Mutating an antibody Fv against LYR motif-containing protein 9

The target was LYR motif-containing protein 9: MSSKLVKTPLGLYKHLLRQLALLPEPMRPHYKHRIRQEYHSYSDETDTDRVEEIIQQTIKDAEWVVNKYKTSS

The starting Fv, its heavy (H:) and light (L:) chains each numbered sequentially, was: VH: QVQLPESGPRLVKPSETLSLTCSVSGESINSRYISWTWIRQHPGKGLEWIGNIDYSGDTNYSPSLKTRLTISIDTSKNQFYLRLNSATAADTAVYYCARENDGLGFGIEGNLGLDVWGQGTTVTVSS VL: DIVMTQSPLSLPVTPGEPASISCRSSQSRLEEEADVVPDWYLQKPGQSPQLLIYLEFFRASGVPDRFSGSGSGTYFTLKISRVEAEDVGVYYCMQSLYEPYTFGQGTKVEIK

All structures were computed, and changes in binding reflect how a prediction model judged each variant's interface, not measurements.

The first design combined H:G110N + L:E33D, and the predicted effect was neutral. Neither position, in CDR-H3 and CDR-L1 respectively, held a steady contact with the target before or after. A salt bridge from L:E99 to target K4 disappeared at no apparent cost. The starting Fv remained the best design so far.

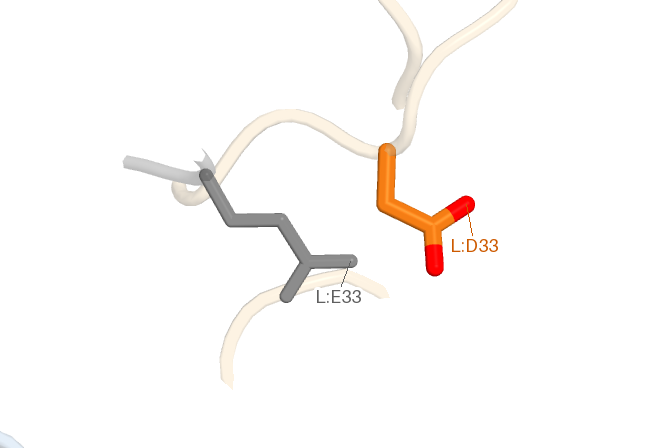
L:E33D, with the old binder overlaid on the new pose and no target residue close enough to draw; close-ups show old side chains gray, new ones orange and target residues blue. Throughout, dashed lines are the polar contacts of just the one model drawn; the discussion ignores those that don't recur across predictions.

H:E109R also made no appreciable difference to predicted binding and was set aside. It reversed a charge in CDR-H3, but neither glutamate nor arginine engaged the target consistently, which probably explains the indifference.

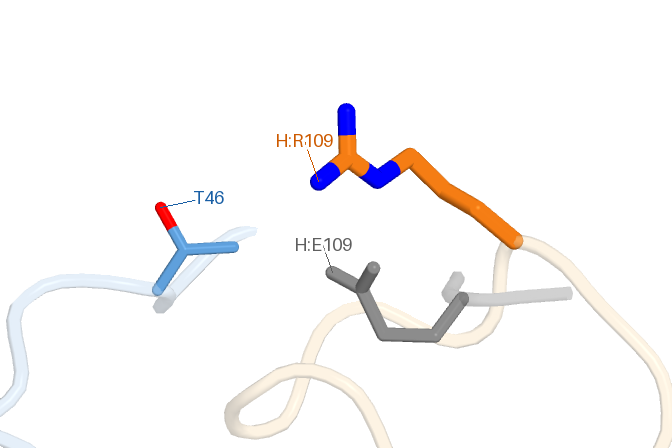
H:E109R, shown with target T46.

With H:S56T in CDR-H2, the predicted effect was again neutral. Threonine retained the hydroxyl group of serine and the hydrogen bond to target K7, and its extra methyl group brought no new contact. Serine was kept.

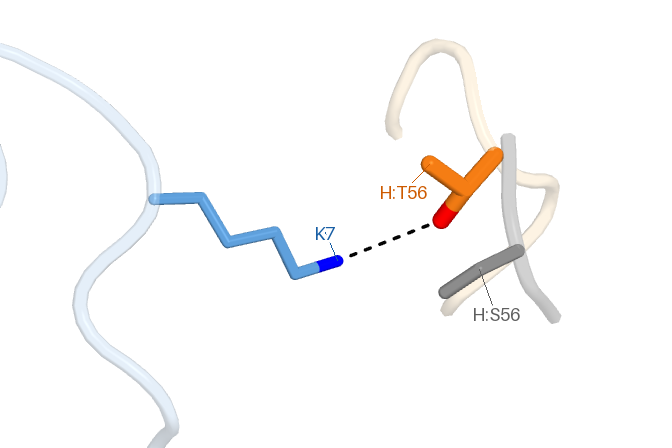
H:S56T, shown with target K7.

The pair H:N60Y + H:G107S had a strongly positive predicted effect and became the best design so far. In CDR-H2, H:N60 had only grazed target K4, whereas the larger tyrosine lay against it. In CDR-H3, serine at H:107 brushed target Y39 and S43 as lightly as glycine had. Nearby, however, H:D102 gained a hydrogen bond to target T8 and H:F106 reached target I55, while the L:E99 salt bridge to target K4 was lost. Replacing a flexible glycine may have settled the loop, though this design could not separate the two mutations.

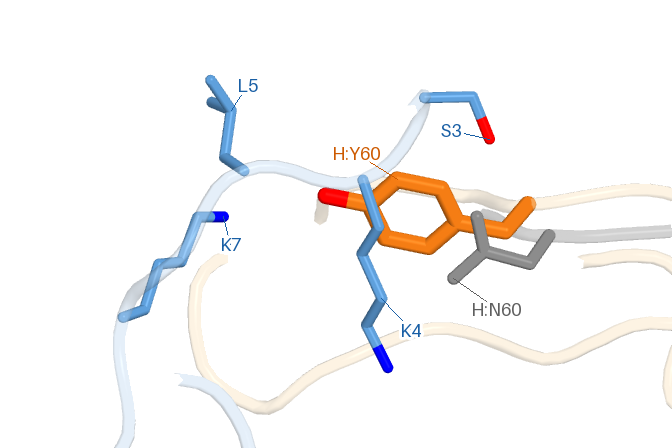
H:N60Y, shown with target S3, K4, L5 and K7.

For L:V37E, the predicted effect was positive. Valine at this CDR-L1 position had rested against target L17 alone. Glutamate kept that contact, packed against and hydrogen-bonded to target Y13, and formed salt bridges with target K32 and R36. L:D35 also replaced L:E56 as a partner of target K32. The longer, acidic side chain seemed well matched to a site where hydrophobic surface bordered positive charge, and it was carried forward.

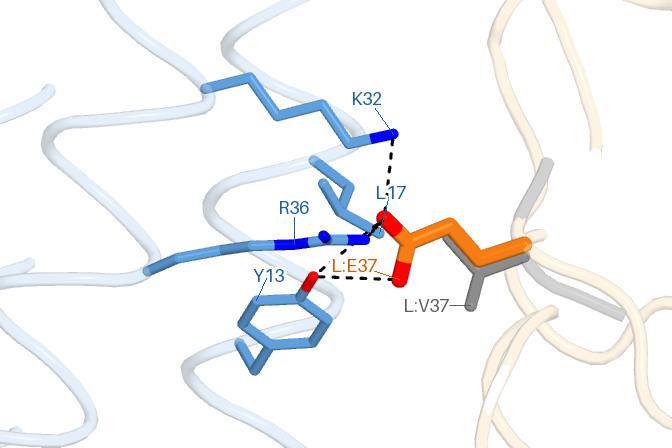
L:V37E, shown with target Y13, L17, K32 and R36.

L:D35I, in the same loop, was neutral in its predicted effect. It exchanged the salt bridge to target K32 for packing against target A21 and R28, while L:L97 stopped packing on target R18. Gains and losses may have balanced, and the aspartate stayed.

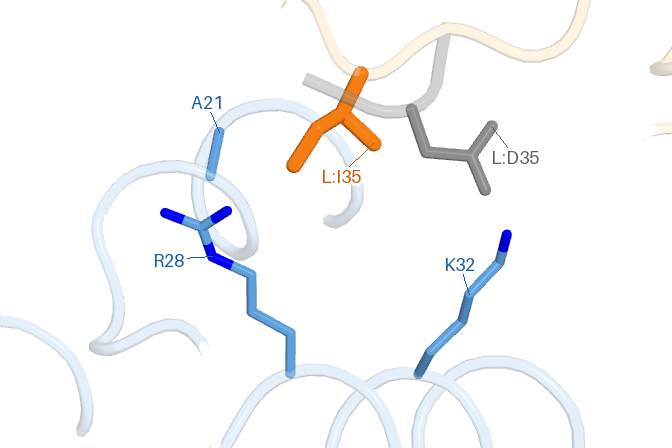
L:D35I, shown with target A21, R28 and K32.

Combining H:Y33M + L:E32I left predicted binding essentially unchanged. In CDR-H1, tyrosine had covered target T8 and P9, but methionine reached only T8. In CDR-L1, isoleucine found target A21 and L22, where glutamate had lacked a regular partner. Either the two changes offset each other or both mattered little, and neither was adopted.

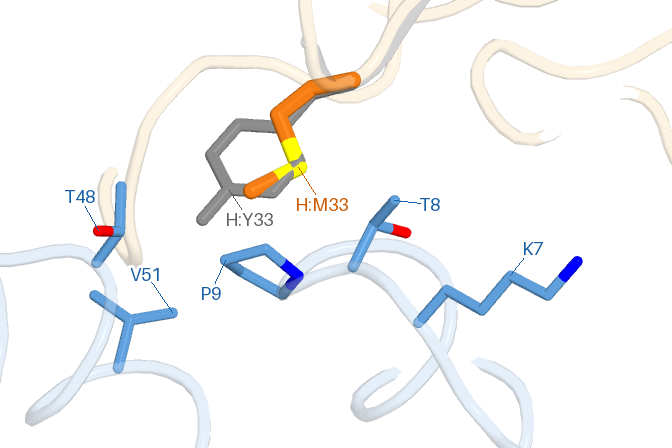
H:Y33M, shown with target K7, T8, P9, T48 and V51.

The predicted effect of H:F106Y was negative. This CDR-H3 phenylalanine had nestled among target P9, L12, Y39, Y42, V51 and I54, a largely hydrophobic pocket. Tyrosine lay against only target Y39 and H40. H:D102 also lost its hydrogen bond to target T8, gaining a backbone one with target L10. The pocket probably had no room or polar partner for the added hydroxyl, and phenylalanine was retained.

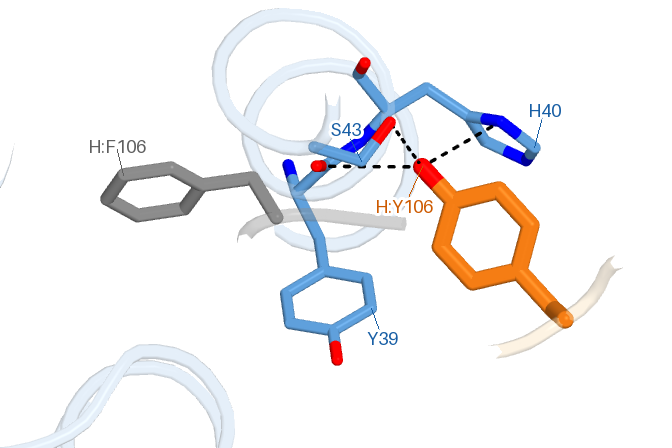
H:F106Y, shown with target Y39, H40 and S43, the old binder overlaid on the new pose.

H:Y60N + L:E32R produced a neutral predicted effect and was not kept. In the best design so far, H:Y60 packed against target K4 and hydrogen-bonded to the backbone of target L5; the restored asparagine merely skimmed K4. Arginine at L:32, like glutamate, made no lasting contact. That the tyrosine could be given up hinted that H:G107S had supplied much of their joint gain.

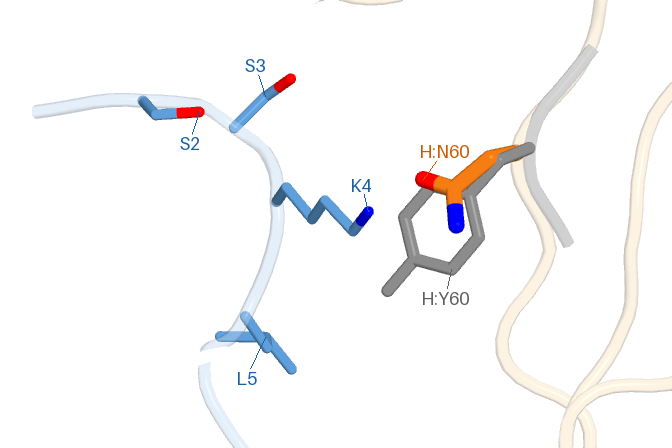
H:Y60N, shown with target S2, S3, K4 and L5.

H:N111D in CDR-H3 had no notable predicted effect. Neither the amide nor the acid had a stable partner on the target. H:Y55 came to rest against target T8, but this brought no evident benefit, and the asparagine stayed.

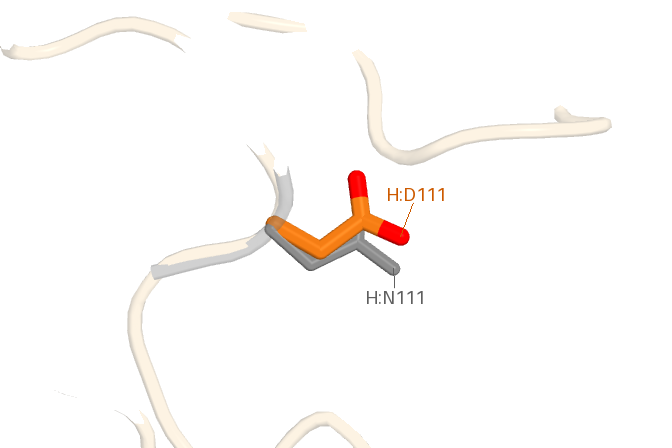
H:N111D, with no target residue close enough to draw.

For H:Y60R + L:E37N, the predicted effect was strongly negative, and both were discarded. Arginine at H:60 lost the tyrosine's contacts and only brushed target L5. The shorter, uncharged asparagine at L:37 kept target L17 but lost Y13 and the salt bridges to K32 and R36. Since removing H:Y60 had been tolerated, losing the glutamate was the likelier cause, although an arginine near the target's lysine-rich N-terminal segment could have added to the penalty.

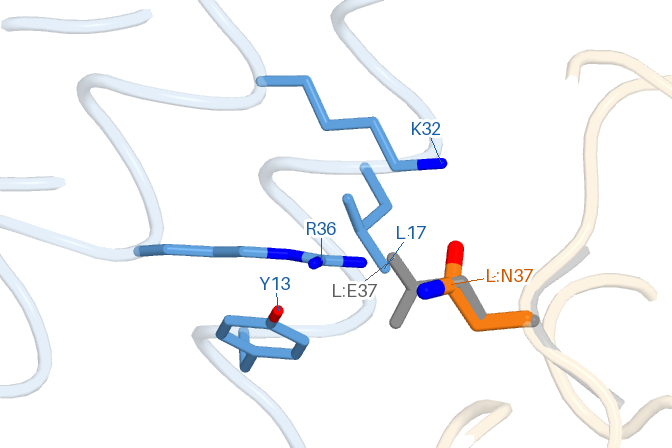
L:E37N, shown with target Y13, L17, K32 and R36.

On its own, H:Y60G was neutral in predicted effect. Glycine gave up the packing on target K4 and the hydrogen bond to target L5, and H:R32 drew away from target T48. Tyrosine remained in the best design so far, but its contacts appeared dispensable, which pointed further to H:G107S as the useful half of the earlier pair.

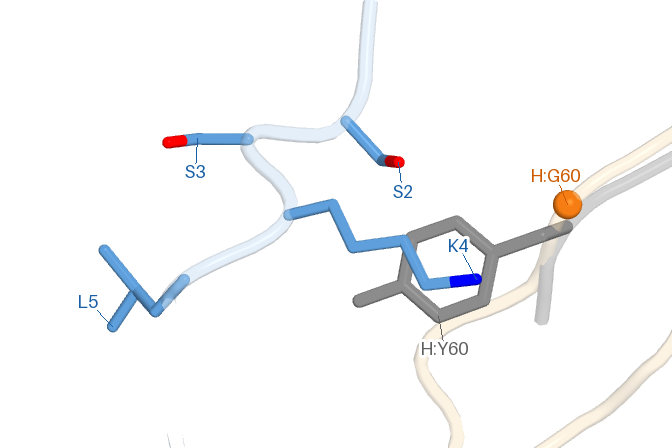
H:Y60G, shown with target S2, S3, K4 and L5.

H:S107P + L:F57T gave a negative predicted effect and was dropped. Proline lost the serine's light contacts with target Y39 and S43. In CDR-L2, threonine hydrogen-bonded to target R36, against which phenylalanine had packed. CDR-H3 also rearranged: H:F106 lost target Y39 and I54, H:L104 moved onto target P9 and Y39, and H:D102 traded its hydrogen bond to target T8 for a backbone one with L10. Proline's constrained backbone may have unseated the neighboring phenylalanine, but the threonine could not be ruled out.

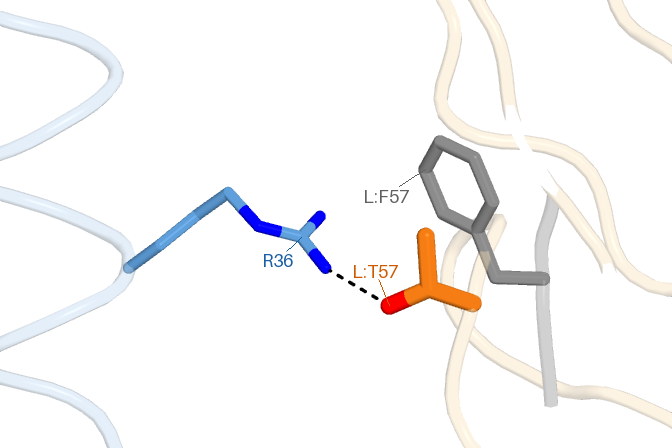
L:F57T, shown with target R36.

With H:F106I, the predicted effect was negative, so phenylalanine again stayed. Isoleucine made none of the pocket contacts and scarcely reached target H40. H:L104 settled against target S43 and the hydrogen bonding of H:D102 shifted to backbone atoms, without making up the loss. Hydrophobicity alone seemed insufficient: taken with the tyrosine result, this suggested that the pocket suited a flat, wholly nonpolar ring.

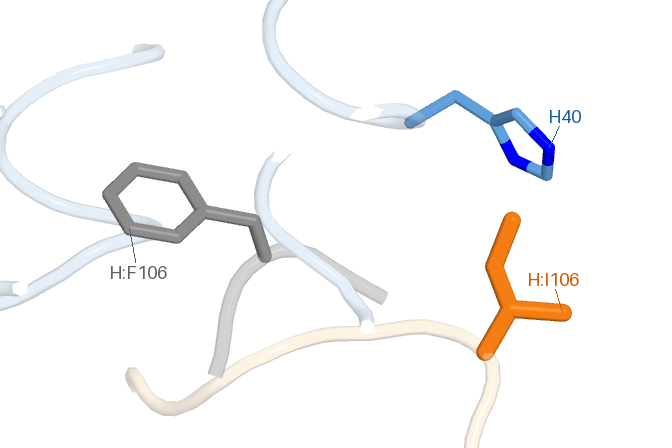
H:F106I, shown with target H40, the old binder overlaid on the new pose.

H:I108L + L:F57E had a positive predicted effect and became the best design so far. Isoleucine at H:108 in CDR-H3 had touched target Y39 and H40, whereas leucine, branching farther from the backbone, lay against target Y13, R36 and Y39. Glutamate at L:57 formed a salt bridge with target R36, and the adjacent L:F58 took over the aromatic packing on that arginine. Better shape fit and charge pairing were both plausible contributors, and neither mutation was tested alone.

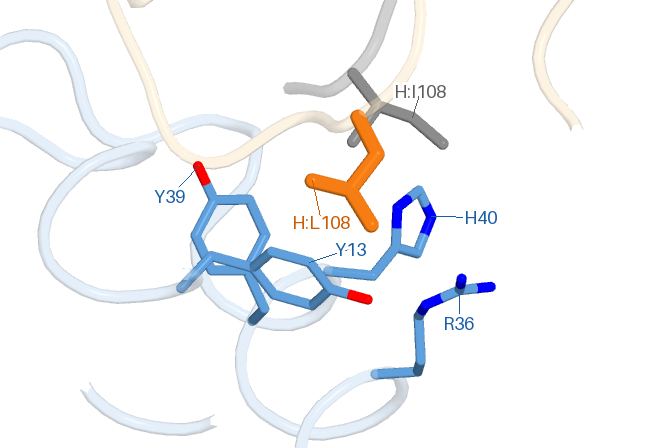
H:I108L, shown with target Y13, R36, Y39 and H40.

The predicted effect of L:Y98G + L:Y101W, both in CDR-L3, was negative. Glycine removed the ring that had lain against target R18, and tryptophan, lacking the tyrosine hydroxyl, lost the hydrogen bond to target K4. A new salt bridge from H:E100 to target K14 did not compensate. Either loss could have been responsible, and both tyrosines were kept.

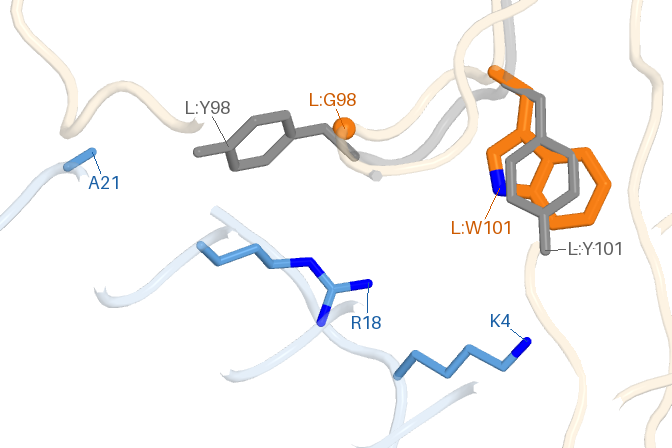
L:Y98G + L:Y101W, shown with target K4, R18 and A21.

The best design overall carried H:N60Y + H:G107S + H:I108L + L:V37E + L:F57E. It was predicted to bind far better than the starting Fv, with a confidently modelled interface, and its sequence was: VH: QVQLPESGPRLVKPSETLSLTCSVSGESINSRYISWTWIRQHPGKGLEWIGNIDYSGDTYYSPSLKTRLTISIDTSKNQFYLRLNSATAADTAVYYCARENDGLGFSLEGNLGLDVWGQGTTVTVSS VL: DIVMTQSPLSLPVTPGEPASISCRSSQSRLEEEADVEPDWYLQKPGQSPQLLIYLEEFRASGVPDRFSGSGSGTYFTLKISRVEAEDVGVYYCMQSLYEPYTFGQGTKVEIK

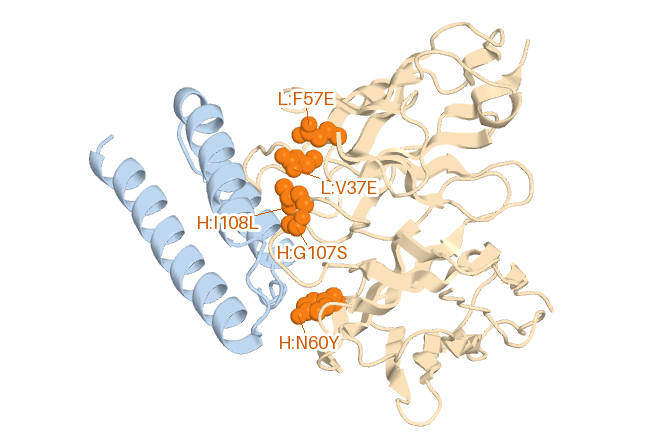
The final complex, with the target pale blue, the binder pale orange and side chains differing from the start as orange spheres.

Against this target, the predictions favored two features most clearly. One was phenylalanine at H:106, filling the pocket lined by target P9, Y39, Y42, V51, I54 and I55, with serine beside it at H:107. The other was glutamate at L:37, reaching across target Y13 and L17 to the basic pair K32 and R36. Leucine at H:108 and glutamate at L:57 were favored together, surrounding target R36 with nonpolar surface and a second negative charge.

Other contacts persisted from the start, though most were never tested. The acids H:D54 and H:D58 and a hydroxyl at H:56 held target K7; H:D102, H:L112 and L:L55 covered target L10; and L:S96, L:L97 and L:Y98 met target K14, L17 and R18.

The predictions argued against tyrosine or isoleucine at H:106 and, on the evidence of paired mutations, against losing the acid at L:37, placing proline at H:107 or replacing both L:Y98 and L:Y101. They offered little reward for changing residues without steady target contacts, or for adding contacts at H:60, L:32 or L:35.